# Mutating a minibinder against a Halobacteriales cadherin domain-containing protein

Target sequence: MGLGDNLNTNVQAGASIQGDNTDNTITISFASAQESDTVLEVTTTNAGTSDGEATLSEVGDTITFKDGAADDTSSGSASIDTDAEGLDGNTITVTITAINDDTRTVVQTKEIEL

Starting binder: SNKEAFKENQEALEEAEEHGLIPASDSKTSDALLKKNSQKFIDIIKDKGEELKKKGMTMEEYNKRNAEAIRKAIAEFKKKQ

Folding the sequences together gives this model.
Amino acid sequence: MGLGDNLNTNVQAGASIQGDNTDNTITISFASAQESDTVLEVTTTNAGTSDGEATLSEVGDTITFKDGAADDTSSGSASIDTDAEGLDGNTITVTITAINDDTRTVVQTKEIEL
Amino acid sequence: SNKEAFKENQEALEEAEEHGLIPASDSKTSDALLKKNSQKFIDIIKDKGEELKKKGMTMEEYNKRNAEAIRKAIAEFKKKQ
């Protein structure tokens, strides 16, 4: 169990992260999960402005951040915890953290130029 | 197993990015074709997630179907190049 090749201790999940510099938006979709009770936490970070925060609870959940607003465009259980600000004309770091019970793992980090 | 299906889905997503169907992190394009292709991926993921919820499919089946849909989209993109 703790011998170094135990894949069951790693939270595995993947997201699609897509920027659109025409609309100045960032869209995140919960694309894959190894375990069905996996949740994704999404944060956006830029210098000197409010960070966006969202939670995607099921595969297929999709959210889009836009300055001062965010949309849950899925039919699932995504939620926006904090609206992002200062997206337009900035480089935004998006961090995806997969959560499964007691395990938290950063699974993706991507810089989006808007 | 779901572990194998998950890996196939992850590989399909990585392949899509390699072929430019998901814009690179430093993309500044307003090309309508690239935007349409990116939206296609968003729609695939949403559609398969809805199938899981409505039809009671397993996570393994979701991962398999999503990977198949993504790879089909890649093949269609390659034919247009």
């Amino acid at each position: 169990m703790g011998l170094g090749d135990n894949l069951n201790t790693n939270v595995q999940a993947g997201a699609s992260i897509q920027g659109d510099n025409t609309d100045n938006t960032i869209t995140i979709s919960f694309a894959s999960a190894q375990e069905s009770d996996t949740v994704l936490e999404v944060t956006t970070t830029n210098a000197g402005t409010s960070d966006g925060e969202a939670t995607l609870s099921e595969v297929g959940d999709t959210i889009t951040f836009k300055d001062g607003a965010a949309d849950d465009t899925s039919s699932g259980s995504a939620s926006i915890d904090t609206d992002a600000e200062g997206l337009d004309g900035n480089t935004i770091t998006v961090t995806i953290t997969a959560i499964n019970d007691d395990t938290r793992t950063v699974v993706q980090t991507k810089e989006i130029e808007l | 197993s779901n572990k194998e299906a998950f890996k196939e889905n992850q590989e399909a997503l990585e392949e899509a990015e390699e072929h430019g169907l998901i814009p690179a992190s430093d993309s500044k394009t307003s090309d309508a074709l690239l935007k349409k292709n990116s939206q296609k991926f968003i729609d695939i993921i949403k559609d398969k997630g809805e199938e899981l919820k409505k039809k009671g499919m397993t996570m393994e089946e979701y991962n398999k179907r999503n990977a198949e849909a993504i790879r089909k989209a890649i093949a269609e993109f390659k034919k247009k190049q």

The site consists of target strands and loops. Binder helices 1 and 3 meet target Ala31 through Gln34, while helix 2 runs from target Asp20 and Asp23, past Gln18 and Thr27, to Glu58 and Asp61. All structures, gains, losses and ties here are computed rather than measured. Each mutant is compared with its parent, the best design so far.

## 1. S25R and N66P

The S25R/N66P mutant is predicted to perform far worse than the parent. Binder loop residue 25 leaves the vicinity of target Lys110 to contact Gln108 and hydrogen-bond to the Val107 backbone. The binder shifts, and its Asn9 loses a hydrogen bond to target Ala31. Proline may also distort helix 3, so either mutation could be responsible.

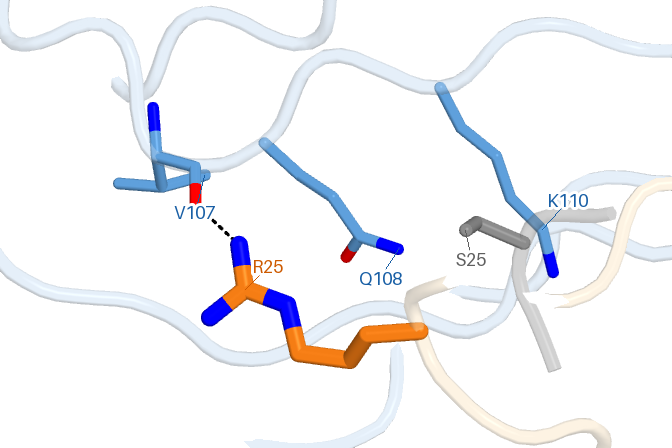
S25R near target Val107, Gln108 and Lys110, with the old binder overlaid on the new pose (old side chain gray, new orange, target blue). In every panel, a dashed line is a polar contact in that particular model; the text follows the consensus of the predictions, so the two can differ.

## 2. N2P

In silico, N2P looks like an upgrade. Binder Asn2 gives up its hydrogen bond to the target Gln34 backbone, and binder Met59 gains contact with target Glu35. Proline makes no lasting contact, but may suit the start of helix 1. This mutant becomes the parent.

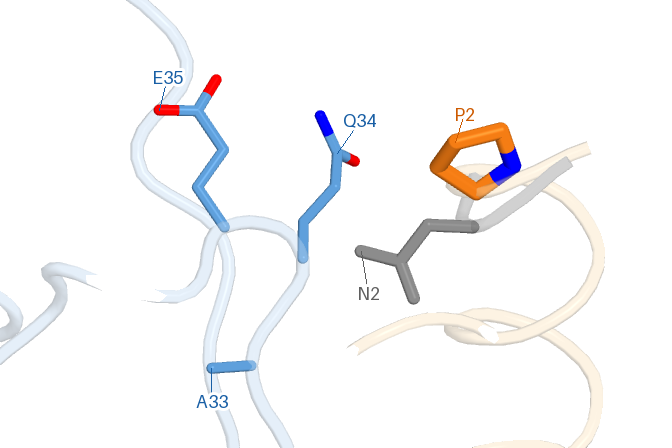
N2P beside target Ala33, Gln34 and Glu35.

## 3. A24S and T29L

With A24S and T29L installed, the binder is expected to be about equivalent. In its loop, residue 24 still grazes target Lys110, while residue 29 trades a hydrogen bond to the target Gly19 backbone for packing against Asp20. These changes may cancel, and the parent stays.

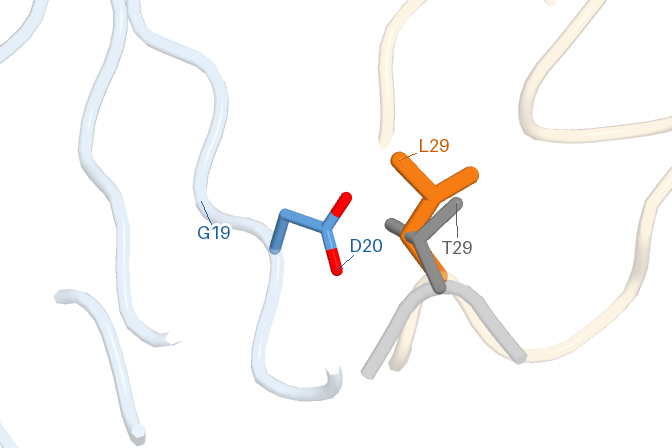
T29L beside target Gly19 and Asp20.

## 4. K46A and N63R

The K46A/N63R mutant performs far worse in the prediction. In the parent, binder Lys46 contacts target Thr62 and Thr73, and binder Asn63 hydrogen-bonds to the target Ala33 backbone. Arginine may be too long to replace that asparagine, but the mutant cannot be placed reliably.

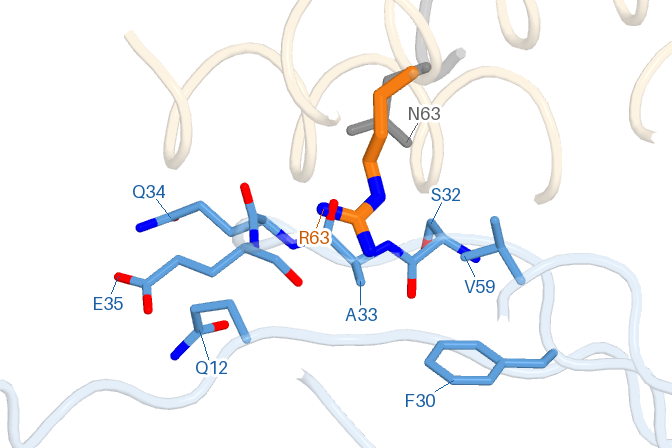
N63R overlaid on the parent's pose, near target Ser32, Ala33 and Gln34.

## 5. S27G and N66Y

Modelled together, S27G and N66Y look like a large downgrade. Binder loop residue Gly27 gains a backbone hydrogen bond with target Glu113, but binder Asn9 loses its bond to target Ala31. The bulky tyrosine, which only brushes Ala31, may disturb the binder's helices.

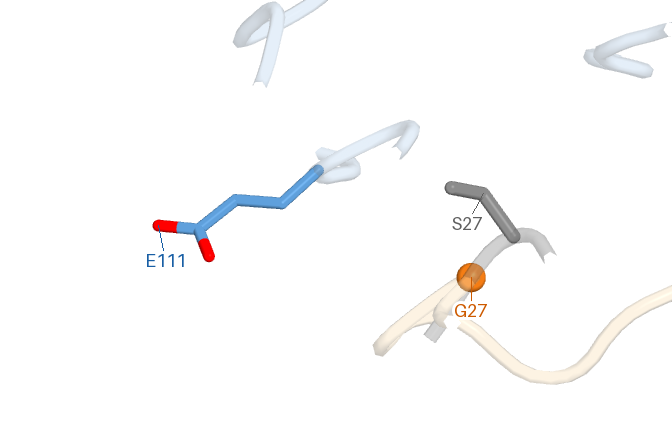
S27G near target Glu111, with the old binder overlaid on the new pose.

## 6. K35Q and I42V

With K35Q and I42V in helix 2, the binder is predicted to be inferior. Neutral glutamine forfeits salt bridges to target Asp20 and Asp23, and the shorter valine scarcely reaches target Gln18 and Thr27. Either loss could account for the decline.

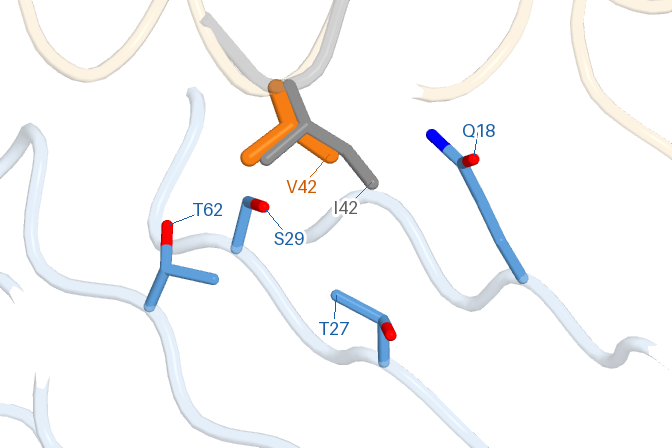
I42V among target Gln18, Thr27, Ser29 and Thr62.

## 7. K46R

The K46R mutant is computed to perform about on par with the parent, which is retained. Arginine gives up lysine's contacts with target Thr62 and Thr73 and merely skims Gly60, suggesting that those lysine contacts contribute little.

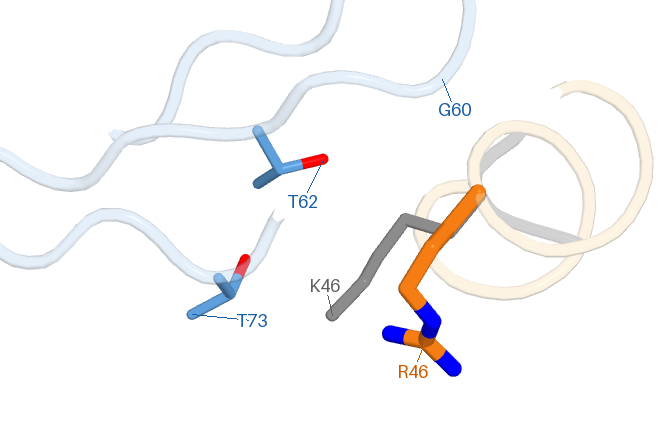
K46R near target Gly60, Thr62 and Thr73.

## 8. S38G and K46E

In silico, S38G with K46E looks like an improvement. On binder helix 2, Gly38 uses its backbone to keep a hydrogen bond to target Gln18. Binder Glu46 rests against target Thr62 and adds a hydrogen bond to it, plausibly because a carboxylate pairs well with a hydroxyl. Neither mutation is tested alone, and both are carried forward.

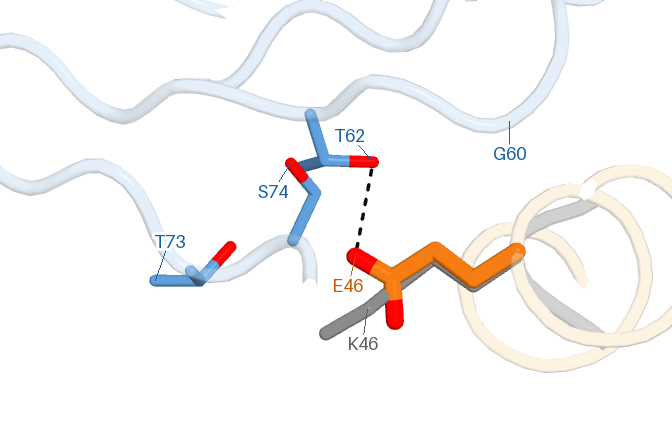
K46E near target Gly60, Thr62, Thr73 and Ser74.

## 9. S30A and M59Q

Carrying S30A and M59Q, the binder is expected to be far inferior, and its placement is uncertain. The parent's Ser30 hardly meets the target, whereas its Met59, in helix 3, nestles against target Ala33, Glu35, Ser36 and Val59. Making that side chain polar is the likelier cause.

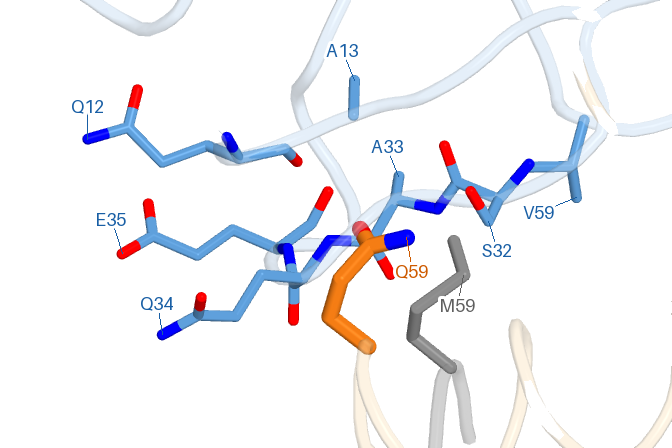
M59Q overlaid on the parent's pose, near target Ala33, Glu35 and Val59.

## 10. Y62F

The Y62F mutant is predicted to perform worse than the parent. This helix 3 ring still lies against target Ala31 and Val59, but without its hydroxyl it cannot hydrogen-bond to the Ala31 backbone. That bond probably matters, although binder Phe6 also loses contact with target Val11.

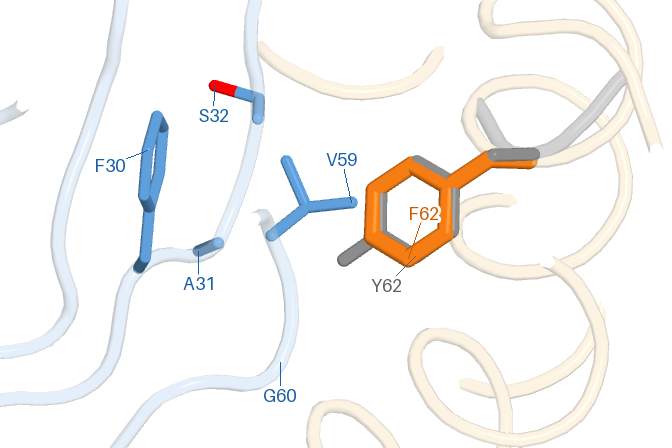
Y62F beside target Ala31 and Val59.

## 11. F6I and Q39F

Computationally, F6I with Q39F looks like a severe setback and yields no dependable complex. The parent's Phe6, in helix 1, spans target Val11 to Ala13 and Ser32 to Gln34, while its Gln39 only grazes target Gln18. Isoleucine may be unable to cover the ring's broad footprint.

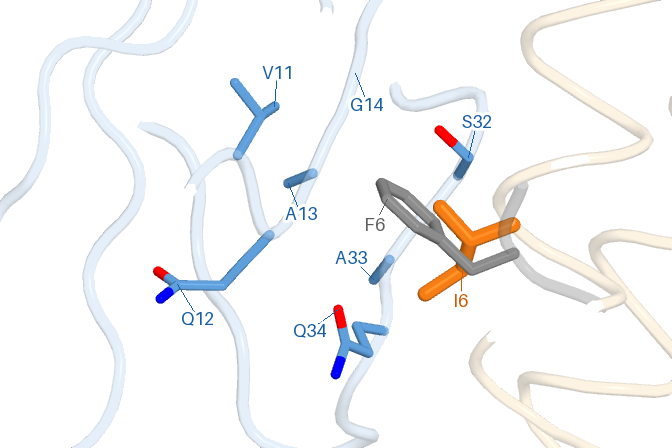
F6I overlaid on the parent's pose, near target Val11 to Gly14 and Ser32 to Gln34.

## 12. E17L and E46D

With E17L and E46D installed, the modelled binder is inferior. Binder residue 17, in helix 1, goes from having no persistent partner to touching target Leu3. Binder Asp46, one methylene shorter than glutamate, loses both packing and hydrogen bonding with target Thr62, which may outweigh that gain.

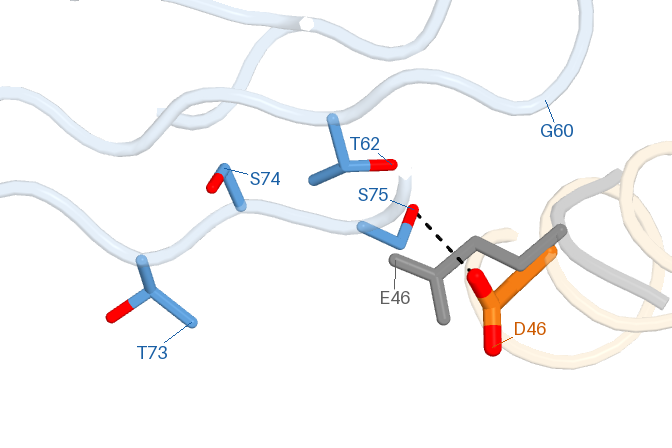
E46D near target Gly60, Thr62 and Ser75.

## 13. N63W

The N63W mutant is predicted to fare far worse and has no trustworthy placement. Tryptophan probably cannot fit where the helix 3 asparagine bonds to the target Ala33 backbone, a reading consistent with the earlier arginine mutant.

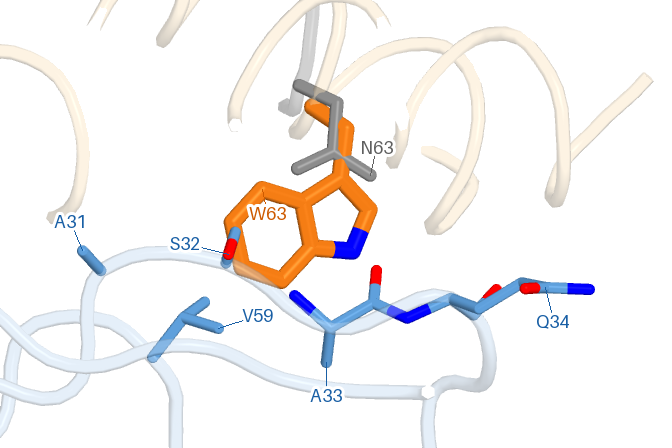
N63W overlaid on the parent's pose, near target Ala31 to Gln34 and Val59.

## 14. E17I and I42H

In silico, E17I with I42H looks like a major downgrade. Binder residue 17 remains unengaged. Binder His42 hydrogen-bonds to target Ser29 and reaches Ser16 and Ile28, but target Gln18 loses both its packing against residue 42 and its bond to binder Gly38. The new contacts apparently do not compensate.

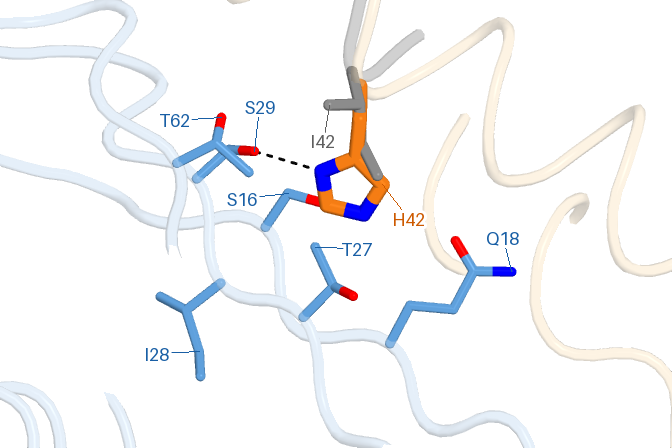
I42H among target Ser16, Gln18, Thr27 and Ser29.

## 15. F6L and I42M

With F6L and I42M, the binder is expected to be inferior. Binder Met42 keeps target Gln18 and Thr27 and adds Ser16, but binder Leu6 loses target Val11 and Ala13. As with isoleucine, the missing ring is a plausible cause.

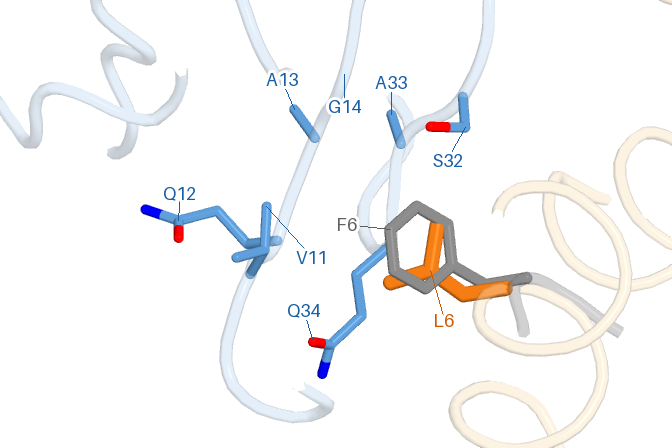
F6L near target Val11, Ala13 and Ser32 to Gln34.

## 16. L21F and F41M

The L21F/F41M mutant is predicted to outperform the parent. Binder loop residue 21 has no lasting target contact before or after, and Met41 in helix 2 gains only a light touch on target Ser16 and Gln18. The contacts do not explain the improvement. Both mutations are kept.

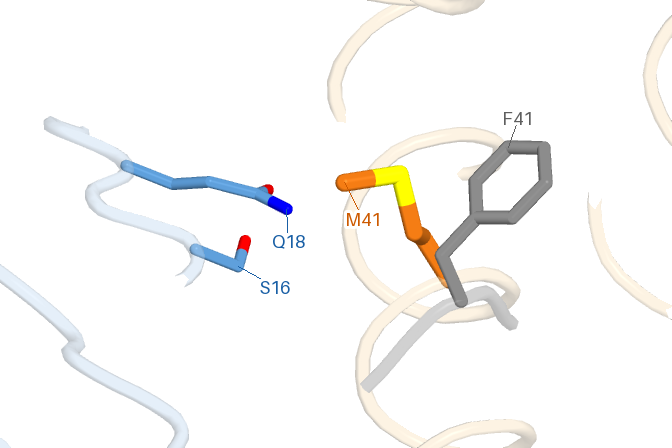
F41M near target Ser16 and Gln18.

## The resulting design

The best design combines N2P, L21F, S38G, F41M and K46E. It is predicted to be far better than the starting binder, with a confidently modelled interface.

Final sequence: SPKEAFKENQEALEEAEEHGFIPASDSKTSDALLKKNGQKMIDIIEDKGEELKKKGMTMEEYNKRNAEAIRKAIAEFKKKQ

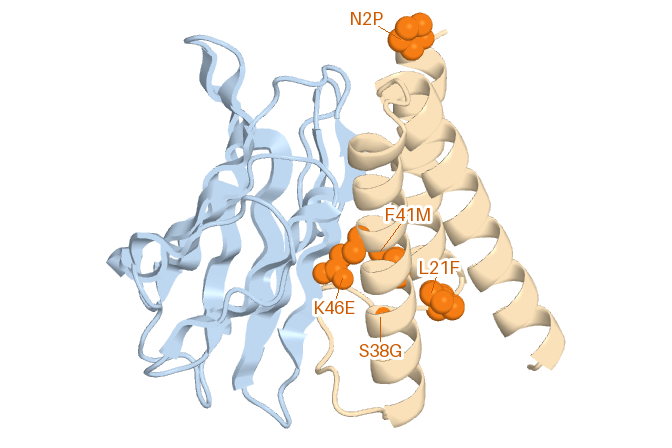
The final complex, with the target pale blue, the binder pale orange and mutated side chains as orange spheres.

## What this target wants

Around target Ala31 to Gln34, the predictions favor a binder with an aromatic Phe6, a nonpolar Met59, and hydrogen bonds to the target backbone from Asn9, the Tyr62 hydroxyl and a compact Asn63. Along helix 2, they favor positive Lys35 opposite target Asp20 and Asp23, isoleucine at binder position 42 against target Gln18 and Thr27, and binder Gly38 together with a Glu46 long enough to reach target Thr62.

Single mutants support proline at binder position 2 and argue against removing the Tyr62 hydroxyl or adding bulk at 63. Double mutants caution, less directly, against losing the ring at 6, neutralizing 35, replacing Ile42, shortening Glu46, making 59 polar, or placing proline or tyrosine at 66.